Designing an antibody Fv against a DUF3795 domain-containing protein

The target is a DUF3795 domain-containing protein: MNTELLAPCGLYCGVCGVYMTSRDNNQKLKDKLANAYGVTPEQIACKGCLSDEKFVYCQACGIRTCVMEKNYEGCHQCKDFPCKLIDDFPVPVGKKVILRSVPARKKLGTEKWVEEEENRYRCPHCSDQLFRGSRRCGSCKELVETD

The starting Fv, numbered sequentially along each chain, is: VH: EVQLQESGPSLVKPSQTLSLTCSVTGDLDIDVDYSWIRKFPGNKLEYMGYIDYGGSTYYHPSLKSRISITRDTSKNQYYLQLNSVTTEDTATYYCARFLSAYWGQGTSVTVSS VL: DIVLTQSPATLSVTPGDSVSLSCRASQSVGQALHWYQQKSHESPRLLIKYVKFSSSGIPSRFSGSGSGTDFTLSINSVETEDFGMYFCQQLLHRPWTFGGGTKLEIK

All structures and binding outcomes here are computer predictions, not laboratory measurements.

The first variant combines VH Ser56Asp and VH Ala101Ile, and predicted affinity is higher. Ser56 has no steady contact, whereas Asp56 gives CDR-H2 a salt bridge to target Lys96, which VH Asp52 now pairs with too. In CDR-H3, Ala101 only grazes target Tyr37, while the larger Ile101 rests against target Tyr57. Either replacement could be responsible, and both enter the running best.

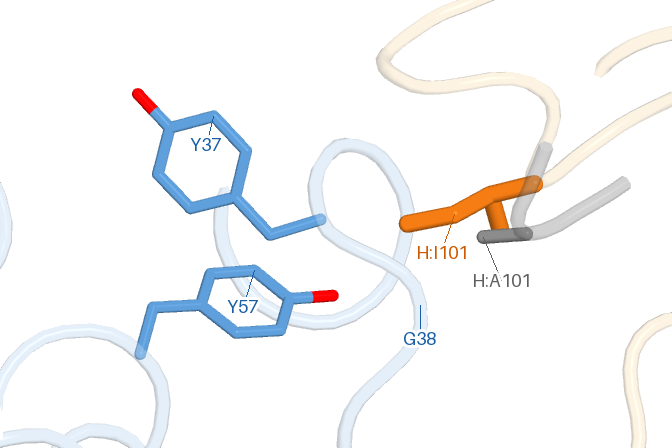
VH Ala101Ile near target Tyr37, Gly38 and Tyr57, with the old side chain gray, the new one orange and target residues blue. Dashes in these pictures mark polar contacts in a single prediction; the discussion ignores those that don't recur across predictions.

VH Asp29Gln with VH Leu99Val is predicted to weaken binding sharply, and the Fv cannot be placed reliably. In the running best, Asp29 makes salt bridges to target Lys32 and Arg136, and Leu99 lies against target Pro90 and Val91. Glutamine lacks the charge and valine has less reach, so either could matter. The pair is dropped.

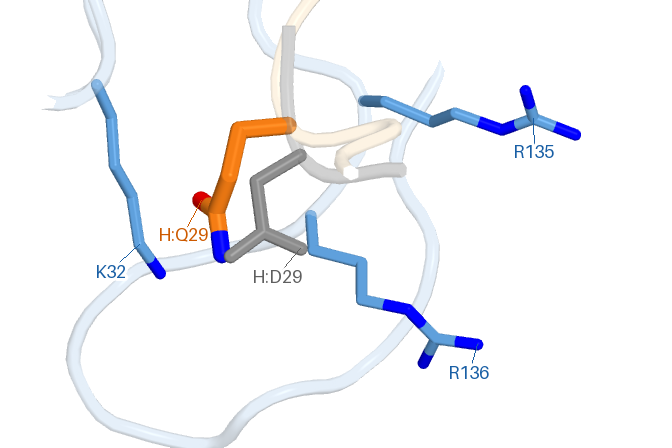
VH Asp29Gln with target Lys32, Arg135 and Arg136.

With VL Arg94Tyr, predicted affinity is much lower. This CDR-L3 arginine forms a salt bridge to target Asp88 and a hydrogen bond to the backbone of target Asp87. Tyrosine makes neither and only brushes target Pro92, apparently too little to compensate here. Arg94 stays.

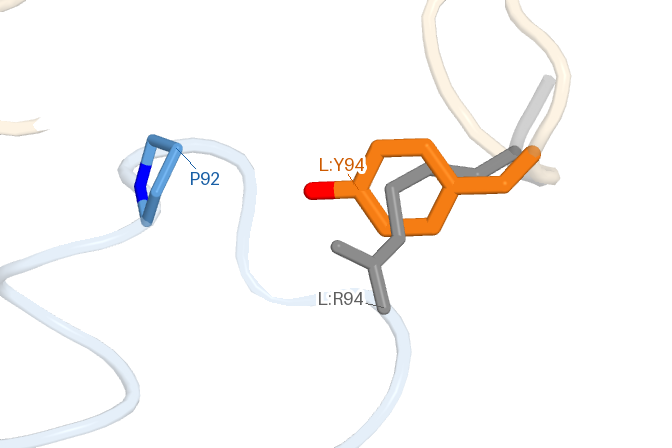
VL Arg94Tyr with target Pro92, the old binder laid onto the new pose.

VL Leu92Tyr leaves predicted affinity about the same. Both side chains only skim target Leu85 and Asp88, suggesting that the ring finds little extra to grip. The running best keeps leucine.

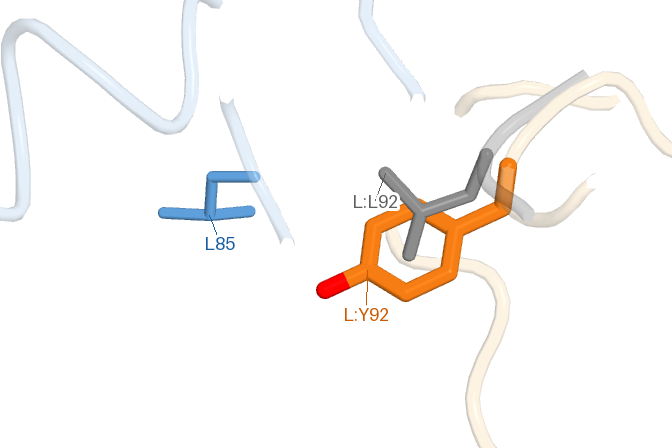
VL Leu92Tyr beside target Leu85.

VL Trp96Pro is expected to hurt and is not kept. Tryptophan sits against target Pro90, a favorable pairing of aromatic and proline rings, whereas the new proline makes no lasting contact. VL His93 also loses its packing against target Lys84, perhaps because proline constrains the loop.

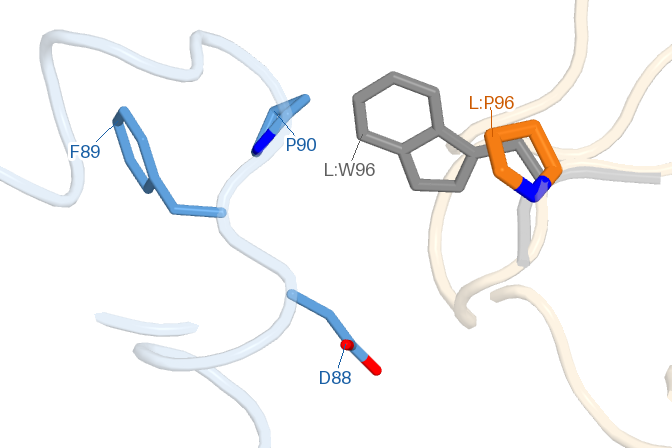
VL Trp96Pro with target Asp88, Phe89 and Pro90.

With VL Leu91Trp, the modelled interaction gets much weaker and no trustworthy binding mode emerges. Leucine only lightly touches target Asp88 and Pro90, so lost contacts explain little. Tryptophan may simply be too bulky here, and Leu91 remains.

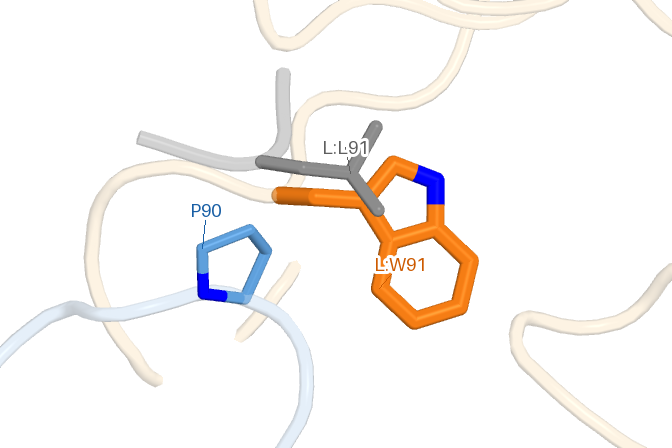
VL Leu91Trp beside target Pro90.

Pairing VH Tyr53Phe with VH Tyr102Asp is expected to hurt badly, leaving the placement of the Fv uncertain. Tyr53 hydrogen-bonds to the backbone of target Gly133, which phenylalanine's ring cannot do. Tyr102 bonds to the backbone of target Asn35 and lies against Asn35 and Gly38, a surface that a short, charged aspartate would cover poorly. The two effects cannot be separated, and both tyrosines stay.

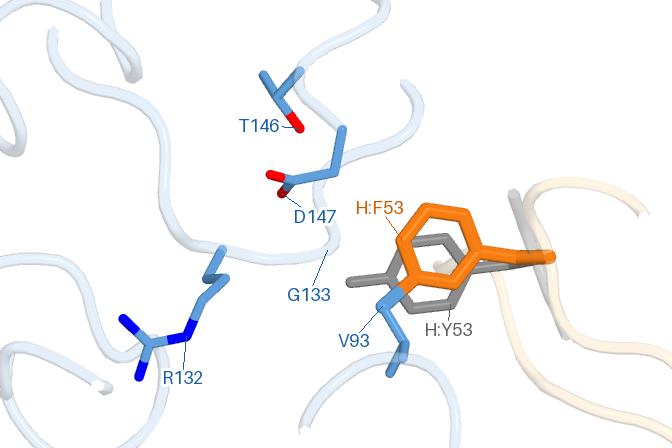
VH Tyr53Phe among target Val93, Arg132, Gly133, Thr146 and Asp147.

For VH Asp29Thr plus VL Arg94Leu, predicted affinity is lower. Thr29 keeps the backbone hydrogen bond to target Arg135 and bonds to target Lys32, but both of the aspartate's salt bridges disappear. Leu94 gives up the salt bridge to target Asp88 and finds no stable partner. A new one between VH Asp31 and target Arg135 seems insufficient to offset this, and the variant is set aside.

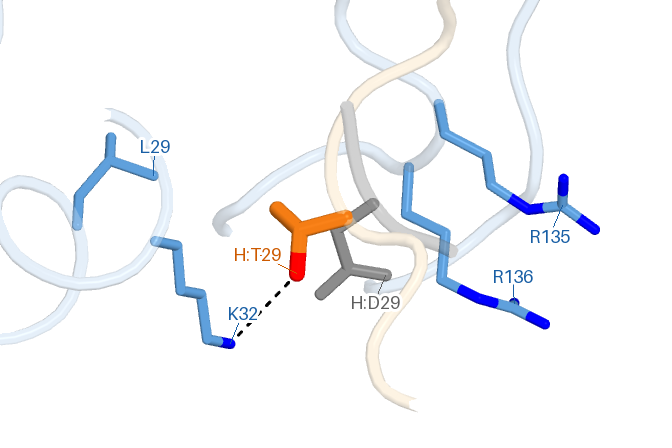
VH Asp29Thr with target Leu29, Lys32, Arg135 and Arg136.

VH Asp33Tyr is predicted to strengthen binding greatly. The CDR-H1 aspartate only rests against target Pro92, placing a charge beside a nonpolar ring. Tyrosine covers both target Pro90 and Pro92 and hydrogen-bonds to the Pro90 backbone, probably a better match for this proline-rich loop. Although VH Asp29 loses its salt bridge to target Lys32, this becomes the running best.

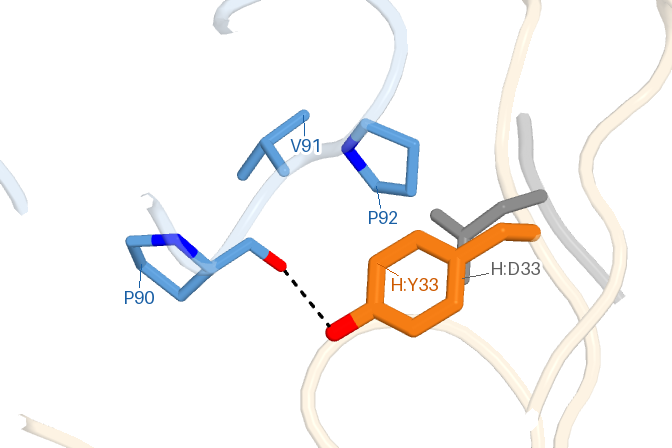
VH Asp33Tyr with target Pro90, Val91 and Pro92.

The modelled interaction gets far weaker with VH Tyr33Ile and VH Leu99Ile. Ile33 still touches target Pro92 but loses the packing and hydrogen bond at Pro90. Ile99 keeps target Pro90 but lets go of Tyr57. Nonpolar character alone seems insufficient, though the loss cannot be assigned to one position. Neither is adopted.

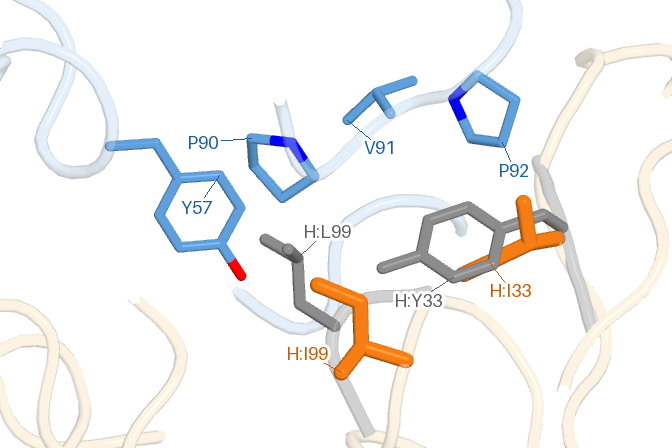
VH Tyr33Ile and VH Leu99Ile with target Tyr57, Pro90, Val91 and Pro92.

VL Arg94Tyr, now alongside VH Tyr33, is predicted to weaken binding. This time tyrosine leans on target Asp88 and bonds to the backbone of target Phe89, but the arginine's salt bridge is gone. So is the one between VH Asp52 and target Lys96. These losses may outweigh the new contacts, and the running best stands.

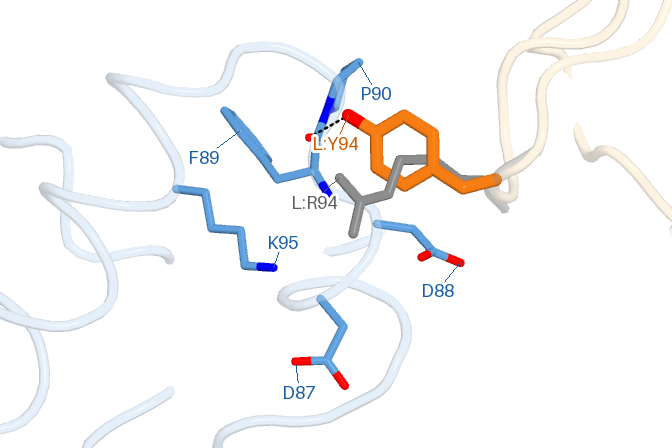
VL Arg94Tyr with target Asp87, Asp88, Phe89, Pro90 and Lys95.

Together, VH Tyr53Phe, VH Asp56Arg and VL Tyr50Leu leave predicted affinity essentially unchanged. Phe53 lies against target Arg135 just as tyrosine now does. Arg56 puts a positive charge near target Lys96, which loses both its salt bridges to CDR-H2, but it also spreads over target Pro92 and Val93 and bonds to the Asp147 backbone. Leu50 keeps target Tyr57 and adds Val56. Gains and losses may cancel, and none is carried forward.

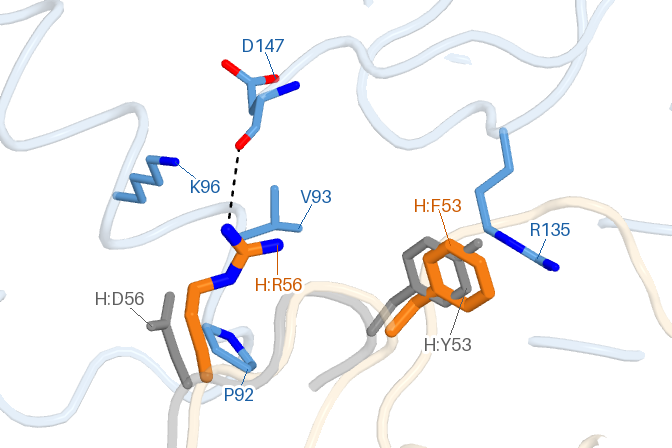
VH Asp56Arg and VH Tyr53Phe with target Pro92, Val93, Lys96, Arg135 and Asp147.

The combination of VH Ser100Leu, VL Gln31Leu and VL Arg94Tyr is expected to help, and it becomes the running best. The contacts do not readily explain why. Neither residue at VH 100 steadily touches the target. VL Leu31 meets target Ala60 as glutamine did, perhaps suiting its methyl group better. Tyr94 keeps packing and a backbone hydrogen bond at target Asp88, shedding both the salt bridge and a like-charge approach to target Lys95. Since Arg94Tyr alone is predicted to hurt, the gain probably depends on one or both leucines.

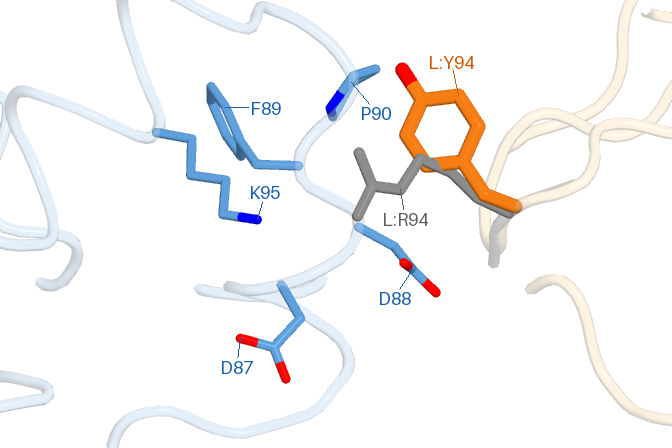
VL Arg94Tyr among target Asp87, Asp88, Phe89, Pro90 and Lys95.

VL His93Gln makes no real difference to predicted affinity. Glutamine preserves the packing against target Lys84 but loses the hydrogen bond to target Asp88, suggesting that this bond contributes little. Histidine stays.

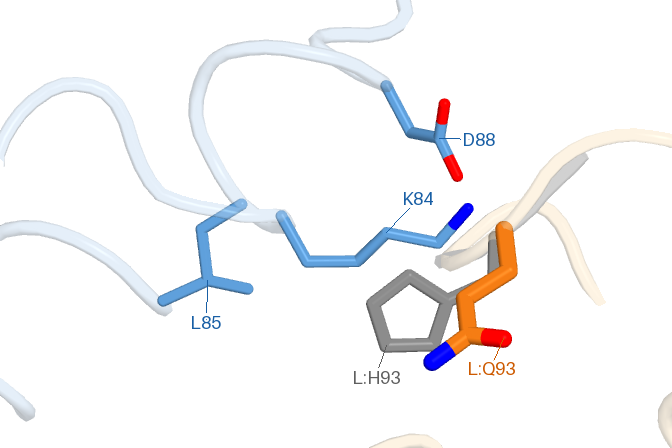
VL His93Gln with target Lys84, Leu85 and Asp88.

The best design overall carries VH Asp33Tyr, Ser56Asp, Ser100Leu and Ala101Ile, plus VL Gln31Leu and Arg94Tyr. Its predicted affinity is much higher than the starting Fv's, and its interface is modelled with confidence.

Its sequence is: VH: EVQLQESGPSLVKPSQTLSLTCSVTGDLDIDVYYSWIRKFPGNKLEYMGYIDYGGDTYYHPSLKSRISITRDTSKNQYYLQLNSVTTEDTATYYCARFLLIYWGQGTSVTVSS VL: DIVLTQSPATLSVTPGDSVSLSCRASQSVGLALHWYQQKSHESPRLLIKYVKFSSSGIPSRFSGSGSGTDFTLSINSVETEDFGMYFCQQLLHYPWTFGGGTKLEIK

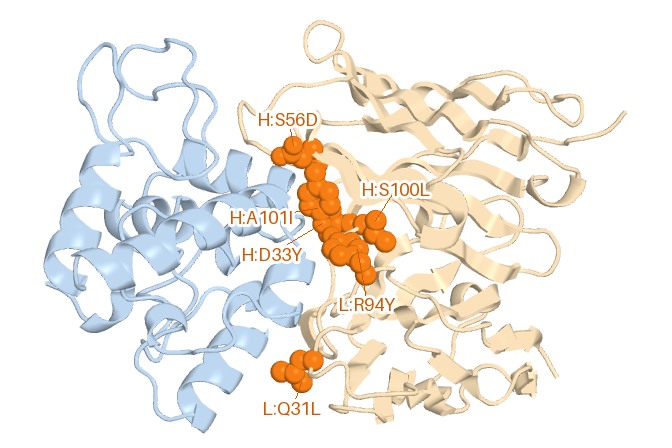
The final complex, with the target pale blue, the binder pale orange and side chains that differ from the start as orange spheres.

Most clearly, the predictions favor aromatic rings on the target's Pro90 to Pro92 loop: tyrosine at VH 33, which also bonds to the backbone, and tryptophan at VL 96. Nonpolar VH Ile30, Phe98 and Leu99 cover the patch around target Tyr37 and Tyr57. Aspartates at VH 29 and 52 pair with target Arg136 and Lys96, and Asp56 joins the latter, though it appears replaceable. At VL 94, arginine facing target Asp88 is preferred unless tyrosine comes with the accompanying leucines. VL 92 and 93 tolerate the alternatives tried.

The predictions argue against tryptophan at VL 91 and proline at VL 96. Neutral residues at VH 29, isoleucine at VH 33, valine or isoleucine at VH 99 and aspartate at VH 102 also look unfavorable, with less certainty because each appears only alongside another replacement.